Designing an antibody against an Hpt domain protein

The surface this antibody covers is mostly helical, with a loop running through it. It combines a patch of small and hydrophobic residues with a row of lysines and a few acidic side chains. The target is an Hpt domain-containing protein from Bacillota, possibly just one domain of it. All the structures and binding effects described here come from computation, and none has been measured.

Target sequence: MNLRDCYMNFDGNYEDALGRLGCEKTVEKFLYKFLEDKSFNLLEVSMRNENYDEALRATHTLKGICQNLSFTQLYESSSLMTGALRGRTWEKAIEIMPQLTNDYCQIISVIEKYKRFKAEQY

Starting antibody Fv: VH: QVQLVESGGGLVKPGGSLRLSCAASGFTLGDYINNWVRQAPGKGLEWVGRISSKSVGGTTDHAAPVKGRFAISRDDSENTLYLQMNSLKTEDTAVYYCTTPLHSGDSDDDEPKVVWGQGTMVTVSS VL: DIQMTQSPSSLSASVGDRVTITCRAGQSEIIAVNWYQQKPGKAPKLLIYADDDLQSGVPSRFSGSGSGTDFTLTISSLQREDFATYYCQQLFGYLSFGGGTKVEIK

Backbone model:
Amino acid sequence: MNLRDCYMNFDGNYEDALGRLGCEKTVEKFLYKFLEDKSFNLLEVSMRNENYDEALRATHTLKGICQNLSFTQLYESSSLMTGALRGRTWEKAIEIMPQLTNDYCQIISVIEKYKRFKAEQY
Amino acid sequence: QVQLVESGGGLVKPGGSLRLSCAASGFTLGDYINNWVRQAPGKGLEWVGRISSKSVGGTTDHAAPVKGRFAISRDDSENTLYLQMNSLKTEDTAVYYCTTPLHSGDSDDDEPKVVWGQGTMVTVSS
Amino acid sequence: DIQMTQSPSSLSASVGDRVTITCRAGQSEIIAVNWYQQKPGKAPKLLIYADDDLQSGVPSRFSGSGSGTDFTLTISSLQREDFATYYCQQLFGYLSFGGGTKVEIK
Repeated sequence: MNLRDCYMNFDGNYEDALGRLGCEKTVEKFLYKFLEDKSFNLLEVSMRNENYDEALRATHTLKGICQNLSFTQLYESSSLMTGALRGRTWEKAIEIMPQLTNDYCQIISVIEKYKRFKAEQY
Repeated sequence: QVQLVESGGGLVKPGGSLRLSCAASGFTLGDYINNWVRQAPGKGLEWVGRISSKSVGGTTDHAAPVKGRFAISRDDSENTLYLQMNSLKTEDTAVYYCTTPLHSGDSDDDEPKVVWGQGTMVTVSS
Repeated sequence: DIQMTQSPSSLSASVGDRVTITCRAGQSEIIAVNWYQQKPGKAPKLLIYADDDLQSGVPSRFSGSGSGTDFTLTISSLQREDFATYYCQQLFGYLSFGGGTKVEIK
């Protein structure tokens, strides 16, 4: 399993990420940094607490990360969430949350599998 | 032996137009993201815009000060990047560089190789 | 647009000095930062990529670090050939540069 396979599994754009970051080592480094990112957790907590200002800030941060790492699916769902929160359509935001959560969990799961595969080769 | 060479700079009056060229040798431009960066005399580096690789769709982005006035294009058959500059202003006076981050792929030297041209001077003056 | 605020804008130093240059992103997001060296009349040269990875062929006296929105280039023992202007560049979103730091001989 290489980085191209990793991106294919969560339907991301590896060529875009590689071109932006310059090499595979750098793409891998920032995939691992994404495992530690707190934006999704903040979004989840904020939505549960009905703190929609915080939810918007968290989603906007997450959307930016997705654009930069070329996470196509999560970029689209976080873009829809940003639009709903900015437009103050809270019921729409609640409707989007399950898809956004699935997109996020898919990426995390694939990165974790990749990380285990690399560790087993050493 | 990869190389980028800018050309087309010169003196132009405010409101005028100029087209810059950036010829690549030793690699295929369309396989990579290509950037324009400028540097006004005695000032810092300023990103102007980029065009994505062919595989990503050849889409362009421009910096706010030049959006709507500058247009980036690439001719894959000539292996040449262009910057069309319209409605030029005196603050557009700068050395213009093209630059392309290459990557080595999965070889032992997996690190970026950022190729820069030597620049071409654009002077916008009455 | 994420603005990169680089400081200082200039500094004077002697051979052997430890030099520290900082760059701050104007907005709180995950960013990737490159560091460039530029000498007069020359195109910029990449020194550090992805915050802290040293480009091959660059002396080990150069190092990068980053925390949150703050990023640092350090030259542990300045050499005569290190007198130049240094730029940070963020790679996410728009590819903005810091304003530069001119390192001059004292």

Binder residues are marked HC (heavy chain) or LC (light chain), and unmarked residues belong to the target. Numbering is sequential along each chain. At the start, the HC lies over the target from Glu15 to Lys25, while the LC reaches Lys29, Phe30, Ile65 and Asn68. Each mutant is compared with the parent sequence, meaning the best design so far.

We begin with HC D110R in CDR-H3. The aspartate rests against Cys23 and Glu24 and hydrogen-bonds to the backbone of Glu24 and Lys25, despite the like charge on Glu24. The mutant comes out far behind in the prediction. Arginine loses these contacts and ends up near Lys118, another positive charge. The backbone bonds probably matter more than the repulsion, and arginine cannot accept them as a carboxylate does.

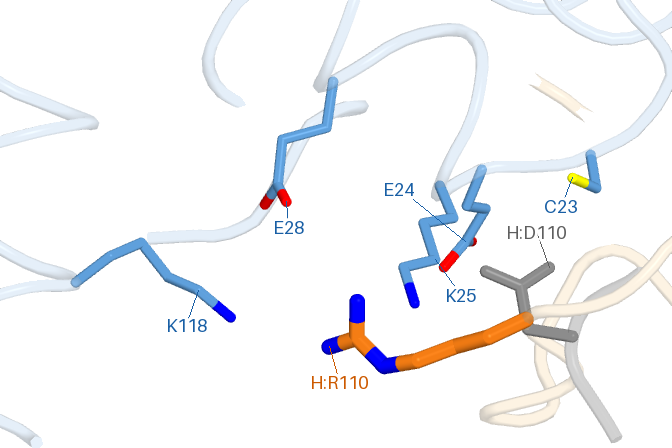
HC D110R near Cys23, Glu24, Lys25 and Lys118, with the old side chain in gray, the new one in orange and target residues in blue. Dashes in these pictures mark polar contacts in a single prediction; the text follows the consensus of the predictions, so the two can differ.

Next door, HC E111S replaces a glutamate that only grazes Gly22 and Cys23. This is expected to be a much weaker binder. The serine mutant cannot be placed reliably on the target, and such slight original contacts do not explain the loss.

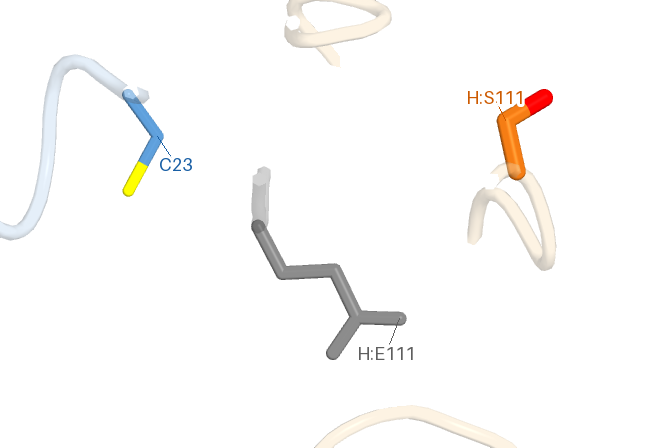
HC E111S beside Cys23, with the mutant laid onto the earlier design's pose.

HC P101V, also in CDR-H3, changes a proline in faint contact with Gly19. The prediction puts the mutant ahead, and it becomes the parent sequence. Valine just brushes Gly22, so direct contact says little about why. Removing the proline ring may let the loop settle more comfortably.

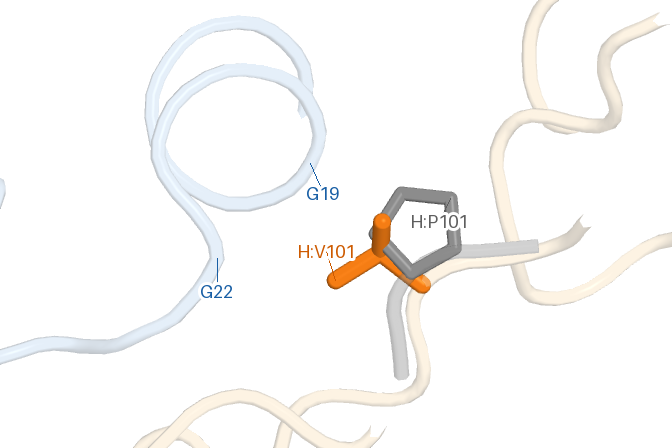
HC P101V with Gly19 and Gly22.

In CDR-L3, LC F92L replaces a ring lying against Arg20, Leu21 and Asn68. A weaker binder is expected. Leucine keeps Leu21 and Asn68 but loses Arg20, which suggests that it fills this space less well than a broad aromatic ring.

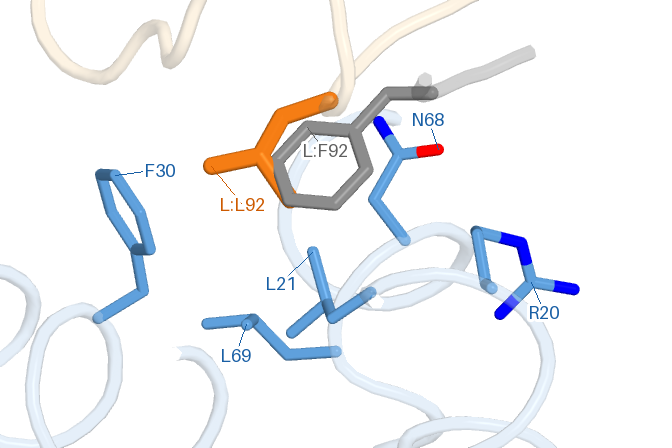
LC F92L among Arg20, Leu21, Phe30, Asn68 and Leu69.

LC F92V puts valine in place of the same ring. This mutant also comes out behind in the prediction. Valine touches Phe30 and Asn68 but neither Arg20 nor Leu21. New contacts elsewhere, including a backbone hydrogen bond from LC Ile31 to Lys33, apparently cannot make up for the missing ring.

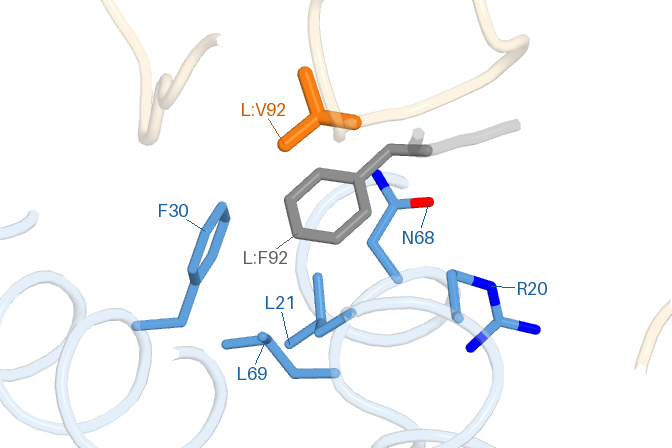
LC F92V with Arg20, Leu21, Phe30, Asn68 and Leu69.

HC D106S and LC Y49H are made together. The CDR-H3 aspartate has no lasting contact, and the framework tyrosine now only skims Cys23 and Thr26. The prediction is essentially level, so the parent sequence stays. Serine brushes Glu24, histidine keeps the tyrosine's light contacts, and HC Asp109 takes over the Glu24 backbone bond from HC Asp110. That handover may preserve the loop's hold.

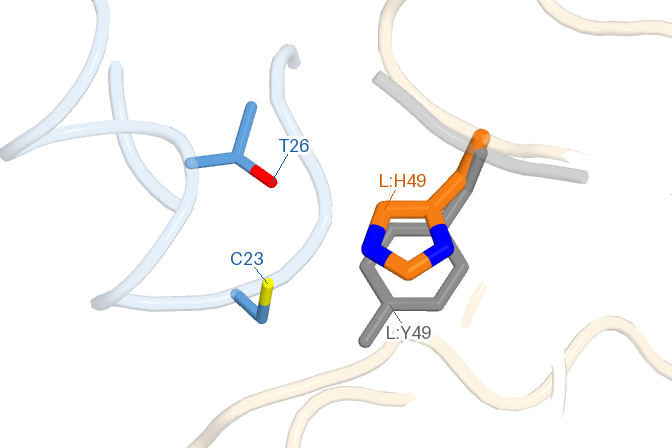
LC Y49H beside Cys23 and Thr26.

HC L102I alters a CDR-H3 leucine that hardly meets Gly22. Predicted binding stays about the same, and the leucine is kept. Isoleucine makes the same marginal contact, so the branching of this side chain seems to matter little.

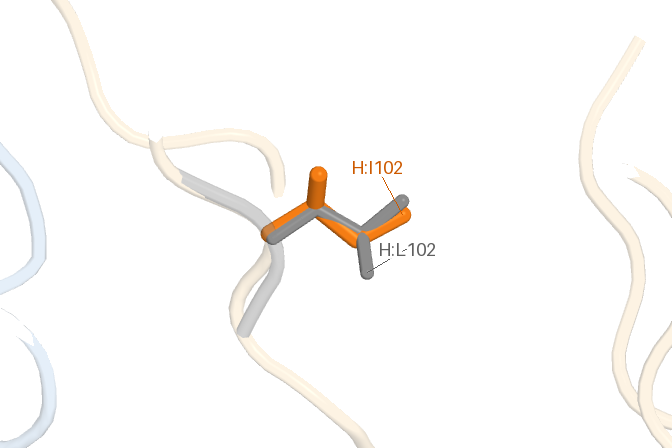
HC L102I, with no target residue close enough to be drawn.

Another pair combines HC I33F in CDR-H1 with HC S52K in CDR-H2. The isoleucine sits on Gly19, while the serine has no consistent partner. The mutant is expected to be a stronger binder, and both substitutions enter the parent sequence. Phenylalanine spreads across Asp16, Gly19 and Arg20, and lysine forms a salt bridge with Asp16, though close to the positive Arg20. In CDR-H3, HC Gly105 gains a hydrogen bond to Tyr14 and HC Asp106 a salt bridge with Arg4. A flat ring plausibly suits the space a helical glycine leaves open, but this mutant cannot divide the credit.

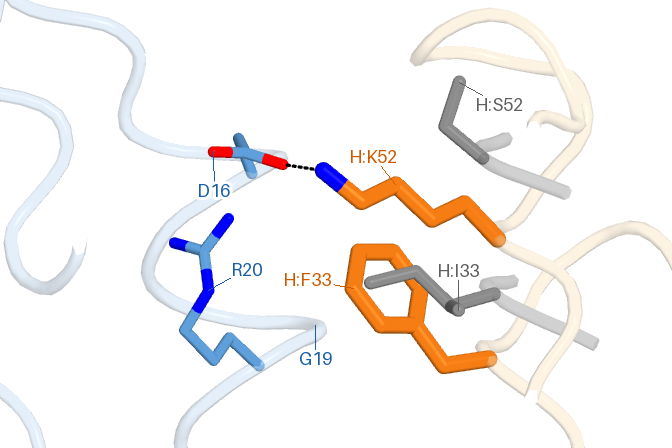
HC I33F and HC S52K facing Asp16, Gly19 and Arg20.

LC A50L enlarges a CDR-L2 alanine that lies against Thr26. In the prediction it falls far behind. Leucine touches Lys25, Thr26 and Lys29 and makes a backbone hydrogen bond to Lys29, while CDR-H3 loses its bonds to Tyr14 and Arg4 and one from HC Ser107 to Glu24. The likely problem is crowding: a larger side chain can touch more residues yet disturb the overall fit.

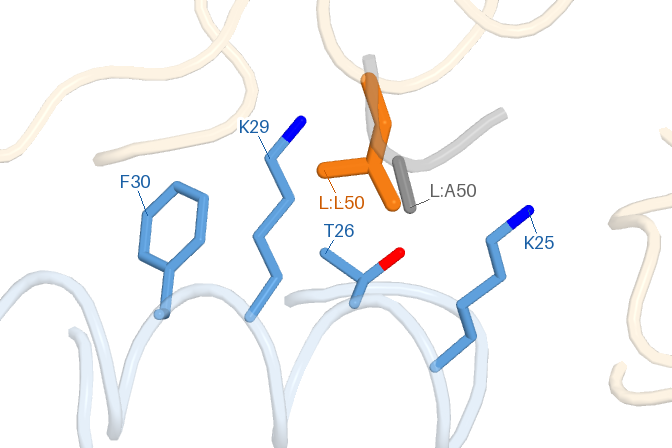
LC A50L against Lys25, Thr26, Lys29 and Phe30.

HC K52Q removes the charge that pairs with Asp16 and sits near Arg20. Expected binding is about unchanged, and lysine stays. Glutamine scarcely reaches Asp16, so attraction and repulsion disappear together and may roughly cancel. This points to HC Phe33 as the likelier source of the earlier gain. The Tyr14 and Arg4 bonds vanish too, so they appear dispensable.

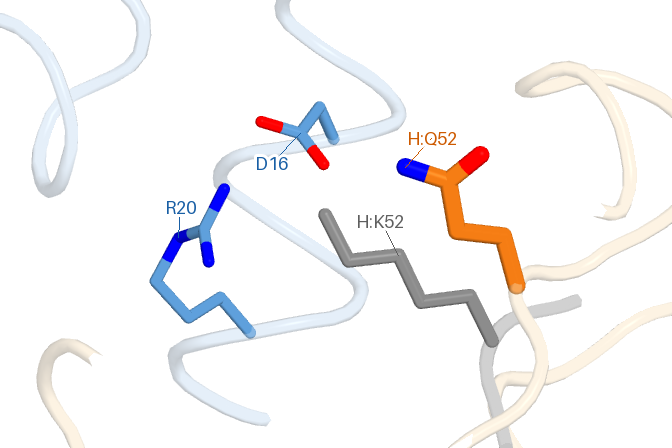
HC K52Q near Asp16 and Arg20.

LC L91F changes a CDR-L3 leucine resting on Phe30. The mutant comes out even in the prediction and is not carried forward. The ring contacts Leu21 instead, apparently trading one hydrophobic partner for another of similar worth.

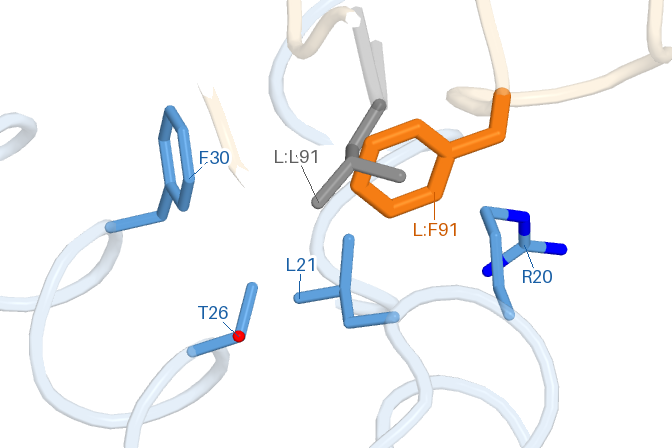
LC L91F with Arg20, Leu21, Thr26 and Phe30.

LC D51T and LC L91Y together replace a CDR-L2 aspartate salt-bridged to Lys33 and the same leucine on Phe30. Predicted binding hardly moves, leaving the parent sequence in place. Threonine finds no stable contact, and tyrosine lies on Leu21 as phenylalanine did. The Lys33 bridge seems to be worth little, unless the tyrosine masks its loss.

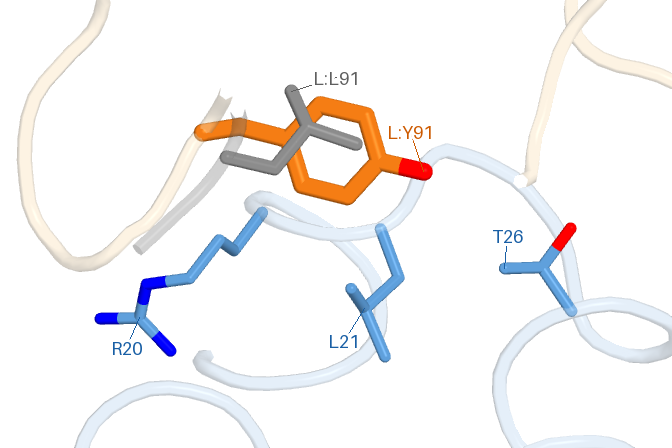
LC L91Y near Arg20, Leu21 and Thr26, with the old binder laid onto the new pose.

HC P112H is combined with LC F92Y. The CDR-H3 proline lies on Cys23, and the phenylalanine now sits against Gly64, Ile65 and Asn68. The pair is expected to be a weaker binder. Histidine still touches Cys23, and tyrosine keeps the ring's contacts while adding hydrogen bonds to the backbone of Gly64 and Ile65. HC His103, however, loses Gly22. CDR-H3 may have shifted, but neither substitution can be blamed alone.

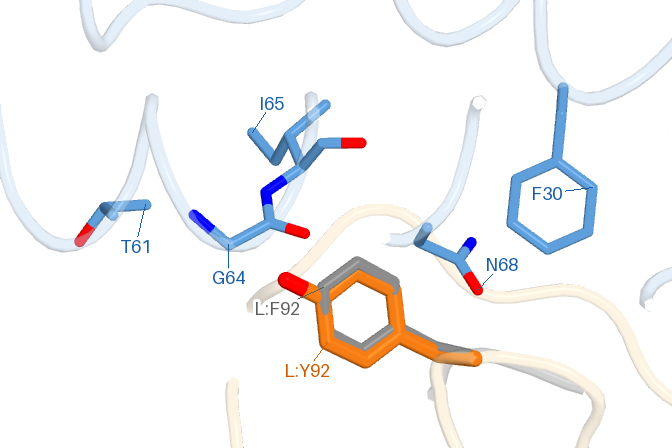
LC F92Y with Phe30, Thr61, Gly64, Ile65 and Asn68.

HC K52W with LC A50Y replaces the lysine paired with Asp16 and the alanine on Thr26. The prediction places this mutant far behind. It has no dependable bound pose from which to read contacts. Crowding at LC position 50 would agree with the leucine result, though the tryptophan may also contribute.

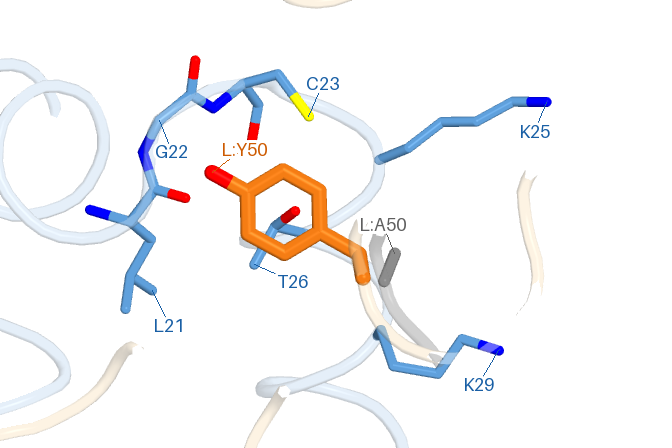
LC A50Y near Lys25, Thr26 and Lys29, with the mutant laid onto the earlier design's pose.

HC H103Y changes a CDR-H3 histidine lying on Leu18 and Gly22. The mutant comes out ahead in the prediction and is the new parent sequence. Tyrosine keeps both contacts and adds Gly19 and Cys23, while LC Phe92 regains Leu21. Because glycines have no side chain, the larger ring can probably lie close to the backbone and cover more surface. The gain comes despite losing the bonds to Tyr14 and Arg4.

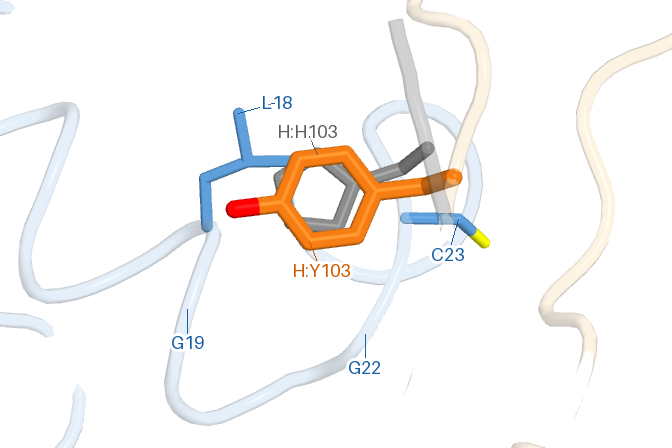
HC H103Y over Leu18, Gly19, Gly22 and Cys23.

LC Y49V shortens the framework tyrosine, which lightly touches Cys23, Lys25 and Thr26. It is expected to give a weaker binder. Valine only grazes Thr26 and Lys29. Since histidine was tolerated here in a double mutant, a ring may help fill this spot or support nearby loops, though contacts this light cannot settle the matter.

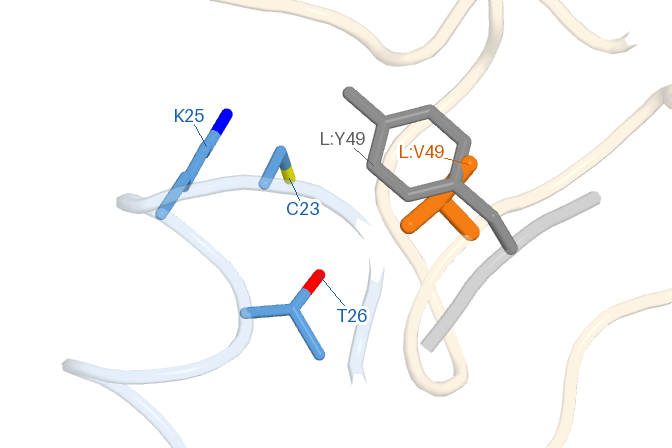
LC Y49V beside Cys23, Lys25 and Thr26.

LC I30L alters a CDR-L1 isoleucine nestled against Phe30, Lys33, Phe34, Asp37 and Ile65. The prediction shows no real difference, and isoleucine is retained. Leucine loses Phe34 and Asp37 but keeps the others, which suggests that covering Phe30, Lys33 and Ile65 is enough.

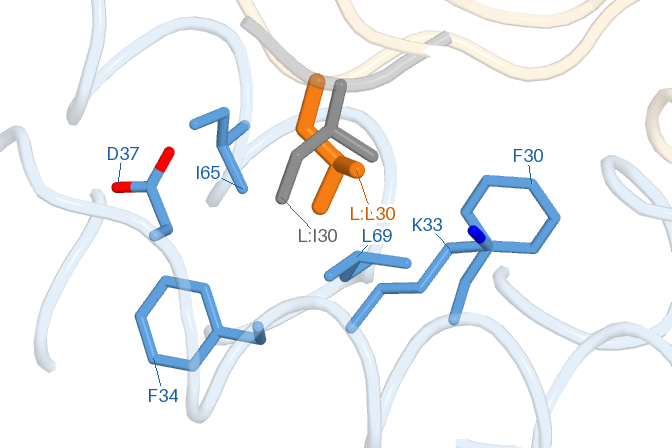
LC I30L with Phe30, Lys33, Phe34, Asp37 and Ile65.

The best design overall carries HC I33F, S52K, P101V and H103Y, with the LC unchanged. It comes out far ahead of the starting antibody in the prediction, and its interface is modelled with confidence.

Final antibody Fv: VH: QVQLVESGGGLVKPGGSLRLSCAASGFTLGDYFNNWVRQAPGKGLEWVGRIKSKSVGGTTDHAAPVKGRFAISRDDSENTLYLQMNSLKTEDTAVYYCTTVLYSGDSDDDEPKVVWGQGTMVTVSS VL: DIQMTQSPSSLSASVGDRVTITCRAGQSEIIAVNWYQQKPGKAPKLLIYADDDLQSGVPSRFSGSGSGTDFTLTISSLQREDFATYYCQQLFGYLSFGGGTKVEIK

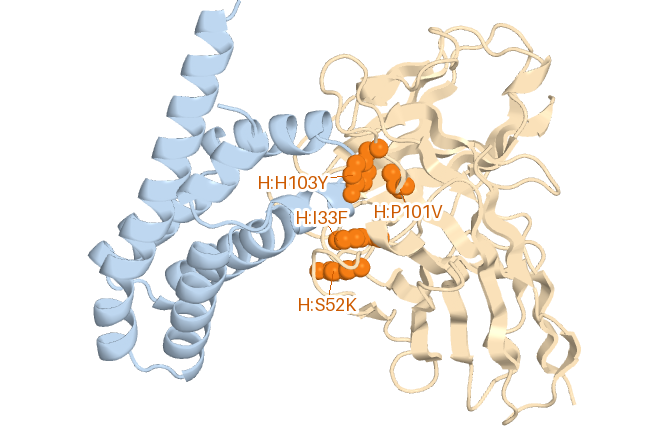
The final complex, with the target in pale blue, the binder in pale orange and the side chains that differ from the start as orange spheres.

For this target, the predictions favor aromatic rings over the glycine-rich stretch from Asp16 to Cys23: tyrosine at HC 103 and, probably, phenylalanine at HC 33. Nearby they prefer valine to proline at HC 101. They also favor keeping HC Asp110, which bonds to the backbone of Glu24 and Lys25, and HC Glu111, whose role is unexplained.

On the LC, they favor phenylalanine at 92 against Leu21 and Asn68, a ring at 49, a small alanine at 50 beside Thr26, and isoleucine or leucine at 30 over Phe30 and Ile65. LC Asp52 and Asp53 pair with Lys29, and LC Asp53 also with Lys25, although neither is varied here. HC 52, HC 102 and LC 91 allow some choice. The predictions argue against bulk at LC 50, smaller aliphatic residues at LC 49 or 92, arginine at HC 110 and serine at HC 111, and they give no reason to think that an extra contact or salt bridge is a gain in itself.